Side-chain replacements in a nanobody against a Vescimonas DUF1893 domain-containing protein

Target, the DUF1893 domain-containing protein from Vescimonas: MTDLERAKEALTTIDCTCALCRDEEVRTTQLRGVAPLLSWLEEGLSGWSVADRVVGAGAAWLYTLLHPAMVYAPVMSRRATAILTQYGVPYTCDEVAESILNRTGTGLCPMEEATANAADPQQALAAIRQKVQELRAMSGR

Starting nanobody, numbered sequentially rather than by an antibody scheme: DVQLQESGGGLVQAGGSLRLSCAASGSLSSFLQVGWWRQAPGKEREFVARILDDDYTILADSVKGRFTISIDSAENTLALQMNRLKPEDTAVYYCFAKGRRDYWGQGTQVTVSS

Predicted structure:
């Protein structure tokens, strides 16, 4: 099995939101949204094969900074695939969705909105960090 | 093995509302996706709504603004709130879950009369 196949298997067999595999070592997380990607960026992870439940534009921008070996998700947004392609991040997905909505279906997911005008990975990271801080302040953490 | 059971279908006049429920034998939050599809007579099964990760949803364009999908964690049920129903919403509605494989319920009939 490849590292990507191991990560995909972990995503479906373990209750996790995202799985990483490198040299047969598997890591999983239950953290939601972009939080695991921000944490791994701070850790300096690189070269891991990734299986993620969903990749929107926010996650895609962060993957351009994480330098993964490959990214898989069952669903990616149209904007996410454009970003990954533009920055040469290898990826595969089962389906492209034109938009990914918030929990109530009333608008775009917050990270799609926050990164709508980002022109490069550093602008996107700044916008994501600001949006995460805003969301934490509104929820009380 | 996962079992999905729909309820809440019925006959309703145009402009009305229905709430569909789907009970699952396993934890709904552990699936990669949970959602609703529908099939009208003589048509292929079509996507209605999905939850991808407890915080993110996809809705078909034809139902945006009218349908809301949600999980009730306490009851372990998937719900579809359908408002402002139209005759073209008439179909059998299927509960769907994606895990190691795809799981489908048996379907519940929704009929919207003019």
């Amino acid at each position: 099995m490849t590292d990507l196949e191991r990560a995909k298997e972990a995503l479906t067999t373990i209750d996790c939101t995202c799985a990483l595999c490198r040299d047969e070592e598997v890591r999983t997380t239950q953290l939601r949204g972009v939080a695991p990607l921000l944490s791994w960026l701070e850790e300096g992870l690189s070269g891991w094969s990734v299986a993620d439940r969903v990749v929107g534009a926010g996650a895609a921008w962060l993957y351009t900074l994480l330098h993964p070996a490959m990214v898989y998700a069952p669903v990616m947004s149209r904007r996410a695939t454009a970003i990954l392609t533009q920055y040469g991040v290898p990826y595969t997905c089962d389906e492209v969705a034109e938009s990914i909505l918030n929990r109530t279906g009333t608008g775009l997911c917050p990270m799609e909105e926050a990164t709508a005008n980002a022109a490069d990975p550093q602008q996107a990271l700044a916008a994501i960090r600001q949006k995460v801080q805003e969301l934490r302040a509104m929820s009380g953490r | 093995d996962v079992q999905l059971q729909e309820s809440g279908g019925g006959l309703v006049q145009a402009g009305g509302s229905l709430r569909l429920s789907c009970a699952a034998s396993g934890s709904l939050s552990s699936f990669l996706q949970v959602g609703w599809w529908r099939q009208a007579p003589g048509k292929e099964r079509e996507f209605v709504a999905r939850i991808l990760d407890d915080d993110y949803t996809i809705l078909a364009d034809s139902v945006k603004g009218r349908f809301t999908i949600s999980i009730d964690s306490a009851e372990n049920t998937l719900a579809l709130q359908m408002n402002r129903l139209k005759p073209e919403d008439t179909a059998v509605y299927y509960c769907f879950a994606k895990g190691r494989r795809d799981y489908w319920g048996q379907g519940t009939q929704v009929t919207v009369s003019s």

The structures and binding outcomes here are all predictions, with no measured affinities behind them.

1. The predicted outcome of S29→V, in the binder's CDR1, was a loss of binding. Both residues hydrogen-bonded to target R53 through their backbone, and the neighboring S30 gained a similar bond, so the contacts did not explain the loss. The starting design remained the parent.

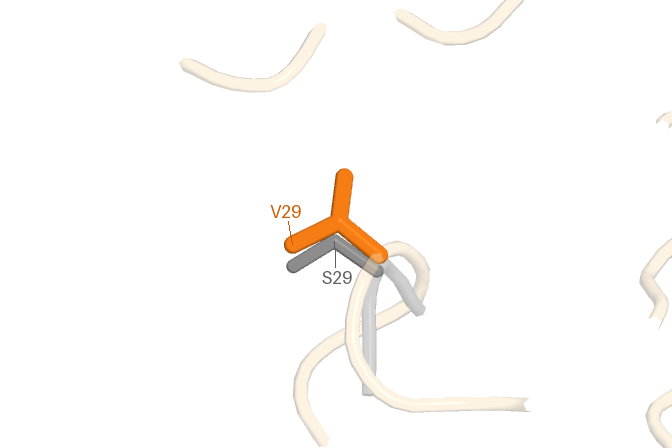
S29→V, with the old side chain gray and the new one orange; target residues, blue in these close-ups, are too distant to appear here. In every panel, a dashed line is a polar contact in that particular model; the description keeps to bonds found in a majority of the models.

2. With F31→I in CDR1, the modelled hold on the target loosened sharply. F31 had made a backbone hydrogen bond to target R53, whereas this candidate could not be placed reliably on the target. Isoleucine has the same backbone, so the phenyl ring may have been supporting the loop's shape.

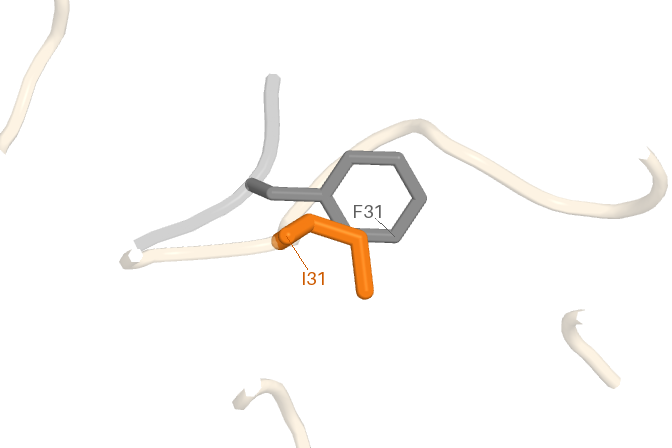
F31→I, with no target residue near enough to draw.

3. Under R100→L, in CDR3, predicted affinity fell steeply. Arginine had rested against target T13, and leucine lay against T12 instead. That small shift hardly explained so large a drop, though this helix may prefer a long, charged partner.

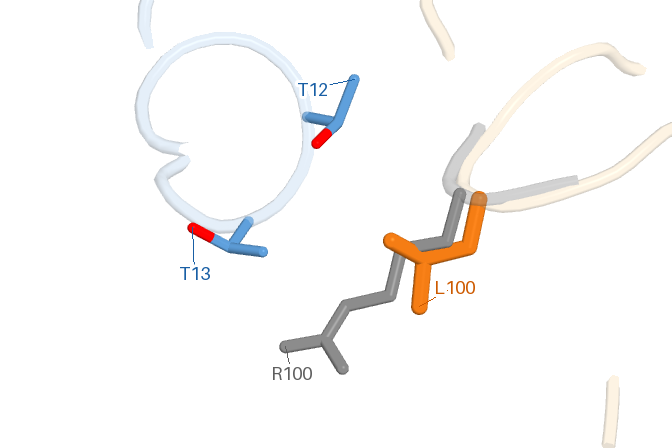
R100→L beside target T12 and T13.

4. For D54→N in CDR2, the computed result was weaker binding. The neutral amide still leaned on target R32 but could not keep aspartate's salt bridge to it. Nearby, binder D55 lost its backbone pairing with target R103 and binder Y56 left G33. New contacts from binder D53, including a salt bridge to target R53, apparently did not compensate.

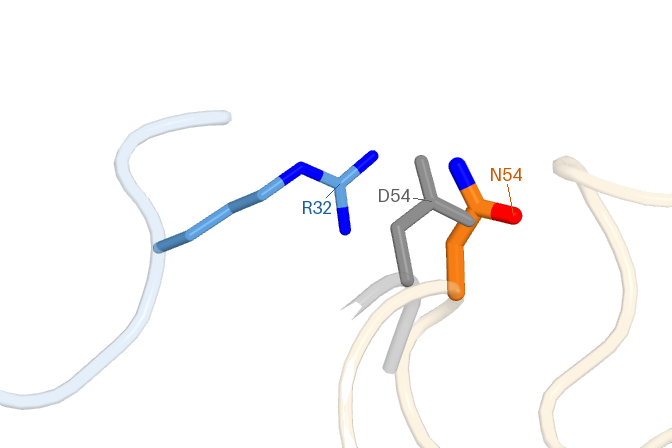
D54→N next to target R32.

5. Once Y56→T was present in CDR2, the predicted grip became far weaker. Tyrosine had nestled among target G33, V54, I100 and C109, and with threonine no dependable binding pose emerged. The short side chain probably could not fill this largely nonpolar site.

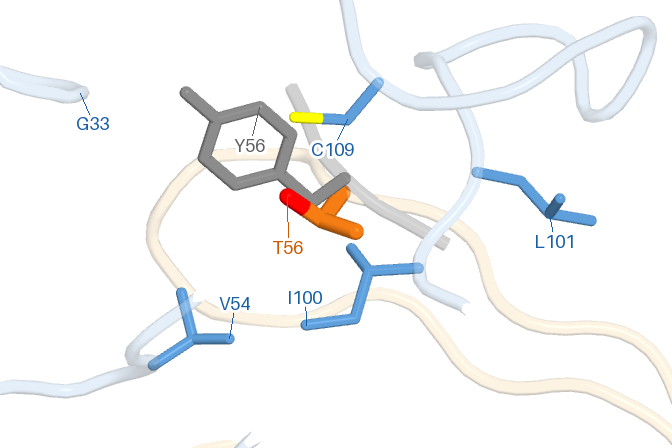
Y56→T laid onto the parent's pose, with target G33, V54, I100, L101 and C109.

6. With F31→R, expected affinity dropped a long way. As with isoleucine, the model gave no trustworthy complex in which to look for the backbone bond to target R53. Neither a branched hydrophobe nor a flexible cation had substituted for the ring, which suggested a structural role for phenylalanine.

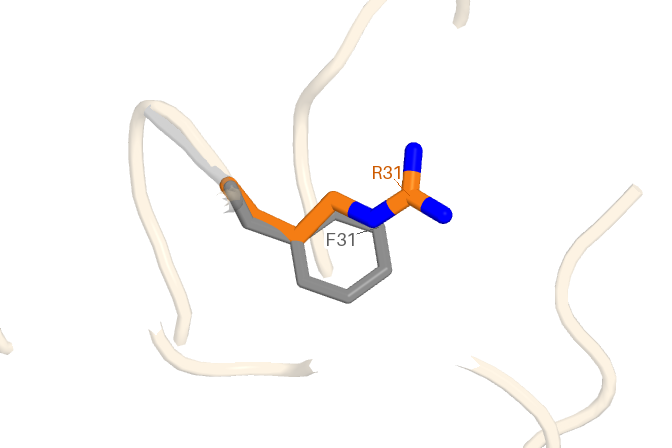
F31→R, with no target residue within drawing range.

7. The predicted outcome of G99→L in CDR3 was an improvement. Glycine had only grazed target T12, while leucine supplied a nonpolar side chain to press against it. Binder R100 also gained a salt bridge to target E9, and binder D54 a backbone hydrogen bond to R103. Fuller coverage of the helix carrying E9 and T12 plausibly helped, and this candidate became the parent.

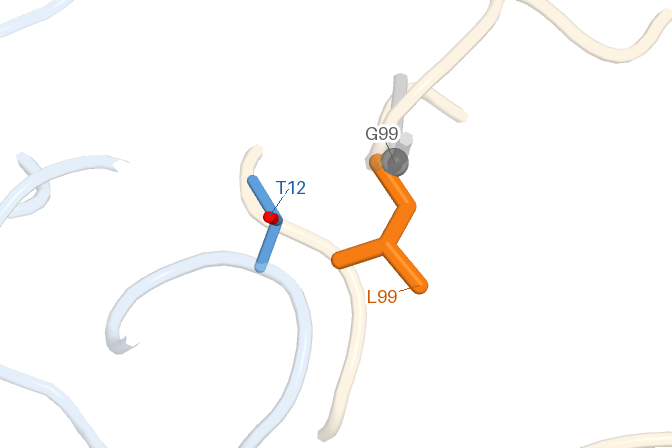
G99→L beside target T12.

8. With D53→S, T57→V and I58→L together in CDR2, the modelled hold tightened. Binder D53 had only skirted target R32, G33 and V54, whereas serine settled against target R53. Valine gave up threonine's hydrogen bond to the N102 backbone but kept the backbone pairing with L101 and the contact with R103. Leucine retained target I100 and also reached A97.

Elsewhere, binder D55 gained a salt bridge to R32, while binder D54 lost its backbone bond to R103. Closer packing may have outweighed the lost hydrogen bonds, though no single replacement could be credited. All three were carried into the new parent.

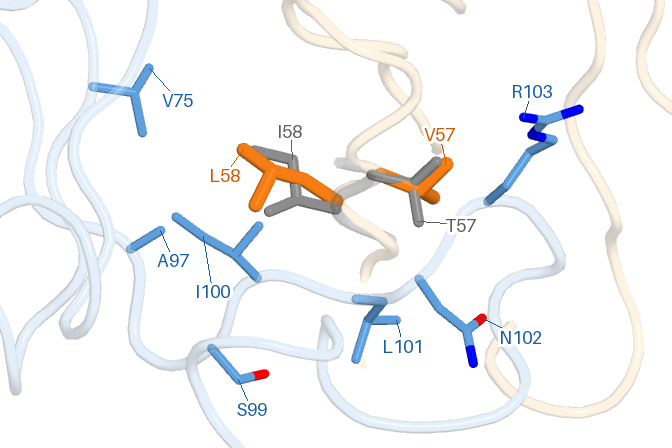
T57→V and I58→L along target V75, A97 and S99 through R103.

9. Under S29→T, predicted affinity stayed about where it was. The backbone bond to target R53 persisted. Added hydrogen bonds from binder S30 to target D15 and from binder D54 to R103 brought no evident benefit, so the parent kept serine.

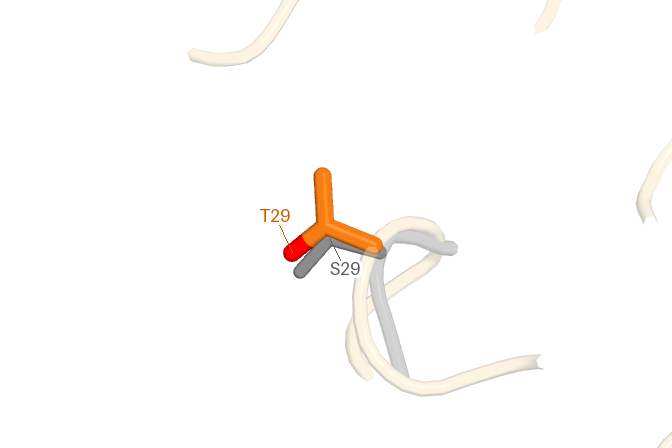
S29→T, with no target residue close enough to show.

10. For S29→G, the computed result was essentially no change, and the parent stood. Even without a side chain, the position bonded to target R53, consistent with a backbone role. Valine's earlier loss, in a different parent, might have reflected a dislike of purely nonpolar bulk here.

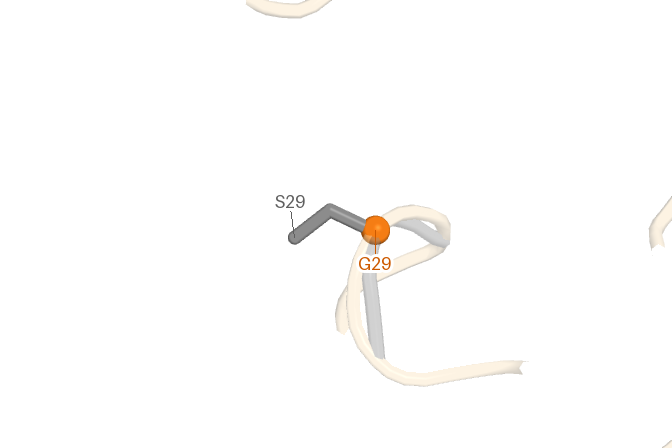
S29→G, with no target residue in drawing range.

11. With L32→T in CDR1, the predicted hold loosened greatly. Leucine had lain against target L11 and R53, while threonine lost L11 and scarcely reached R53. A shorter, more polar side chain presumably left that hydrophobic contact unfilled.

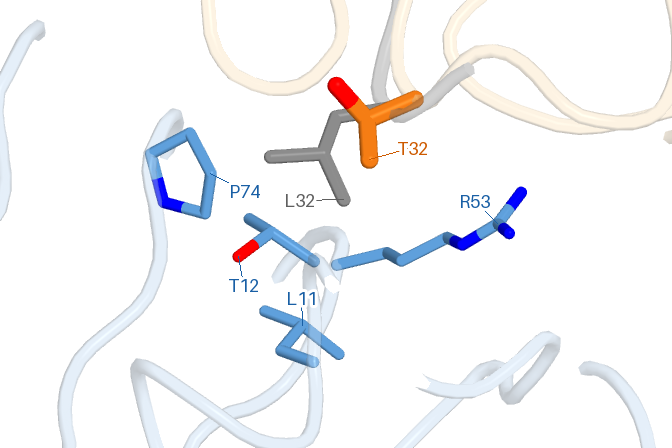
L32→T among target L11, T12, R53 and P74.

12. Under D54→Y, expected affinity rose. In this parent, aspartate lay against target R32 and hydrogen-bonded to the G33 backbone, while binder D55 supplied the salt bridge to R32. Tyrosine gave up the G33 bond, stayed on R32 and reached T17, and binder S30 gained a hydrogen bond to D15. A ring can lie along an arginine side chain, offering surface that the earlier asparagine could not. This candidate became the parent.

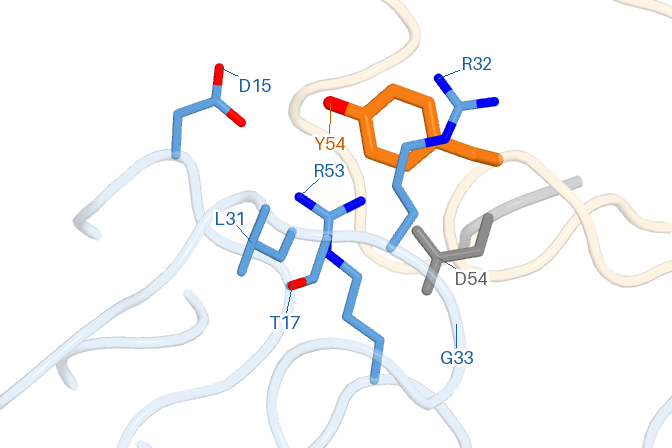
D54→Y with target D15, T17, L31, R32, G33 and R53.

13. The predicted outcome of Y54→H was little change. The smaller ring stayed against target R32 but no longer touched T17. That suggested a ring on R32 mattered more than the extra reach. Tyrosine remained in the parent.

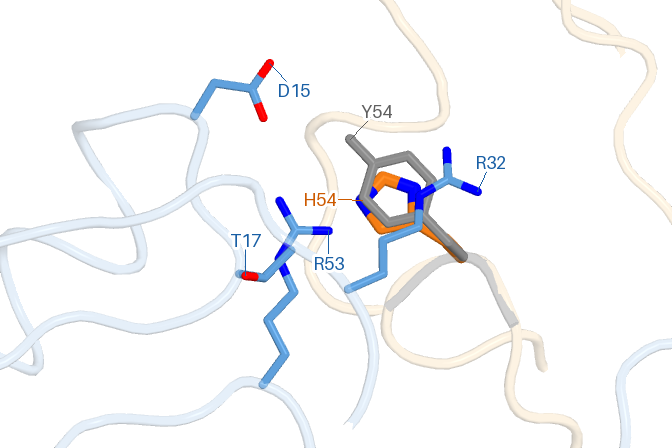
Y54→H near target D15, T17, R32 and R53.

14. With L32→I in CDR1 plus S53→E and L58→M in CDR2, the modelled grip weakened. Isoleucine kept target R53 but lost L11, as threonine had. Glutamate left R53 to touch T17 and hydrogen-bond to the G33 backbone. Methionine kept A97 but lost target I100, which binder L52 picked up.

Binder Y54 also lost T17, D55 its salt bridge to R32, and R100 its contact with T12. The damage could not be assigned to one replacement, and none was kept.

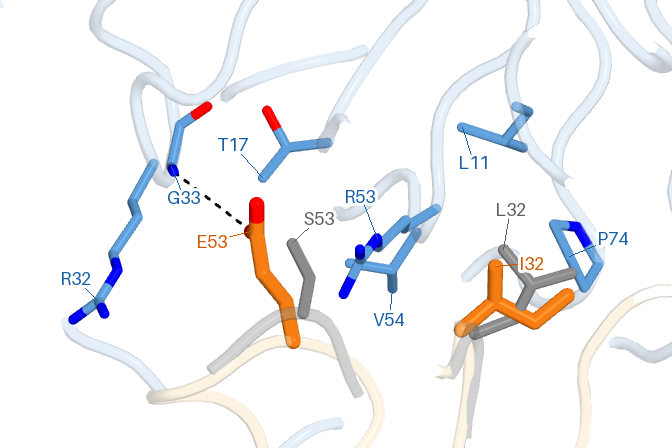
S53→E and L32→I with target L11, T17, R32, G33, R53, V54 and P74.

15. Under Y54→D, Y56→W and V57→M, all in CDR2, predicted affinity decreased. Aspartate kept target R32 and gained a backbone bond to R103, but lost T17. Tryptophan retained target V54, I100 and C109 and added N102 and P110, while leaving G33. Methionine reproduced valine's contacts.

Binder I51 and S53 gained contacts with R103, but S29 and S53 lost target R53, and S30 lost D15, as though the binder had tilted toward R103. Undoing the favorable tyrosine at 54 may have contributed, so tryptophan and methionine could not be judged individually. The parent was retained.

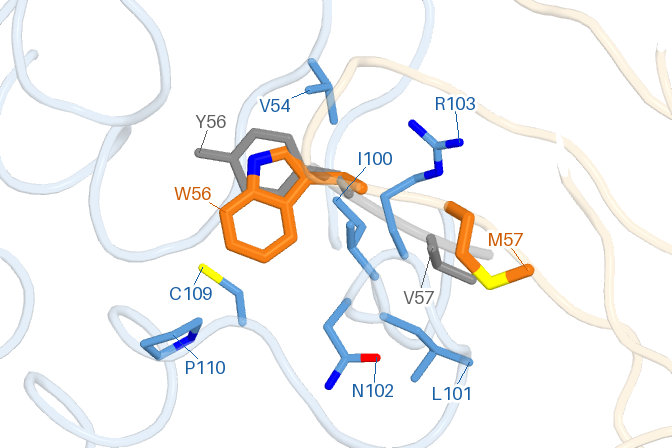
Y56→W and V57→M with target V54, I100 through R103, C109 and P110.

The best design overall was candidate 12, carrying D53→S, D54→Y, T57→V, I58→L and G99→L. It was predicted to bind far better than the starting nanobody, with a confidently modelled interface.

Its sequence: DVQLQESGGGLVQAGGSLRLSCAASGSLSSFLQVGWWRQAPGKEREFVARILSYDYVLLADSVKGRFTISIDSAENTLALQMNRLKPEDTAVYYCFAKLRRDYWGQGTQVTVSS

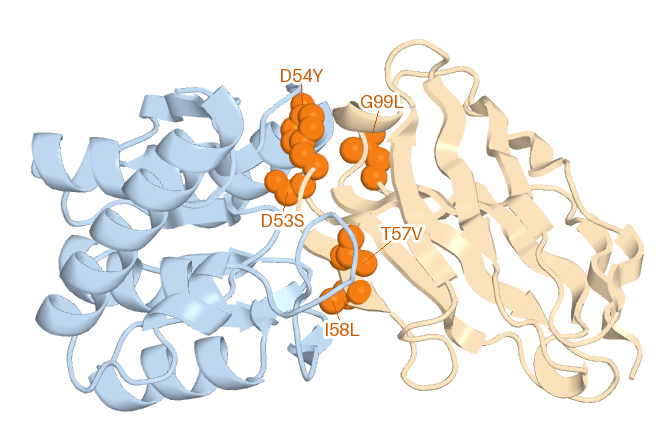
The final complex, with the target pale blue, the binder pale orange and side chains differing from the start as orange spheres.

The predictions favored a binder with CDR2 carrying most of the interface. That meant tyrosine at 56 among target G33, V54, I100 and C109, and tyrosine or histidine at 54 against R32. Nonpolar side chains at binder 52 and 57–59 covered target V54, V75, A97, I100 and L101, with the backbone of 57 pairing with L101. Serine at 53 lay against target R53. Binder D55 formed salt bridges to R32 and R103, and R50 to E95, though neither was tested by replacement.

In CDR1, the models favored phenylalanine at 31, leucine at 32 to reach target L11, and serine, threonine or glycine at 29, whose backbone bonded to R53. In CDR3, they favored leucine at 99 against target T12 and arginine at 100 paired with E9.

The replacements most strongly disfavored by the predictions were threonine at 32 or 56, isoleucine or arginine at 31, and leucine at 100. Valine at 29 and asparagine at 54 carried smaller predicted costs.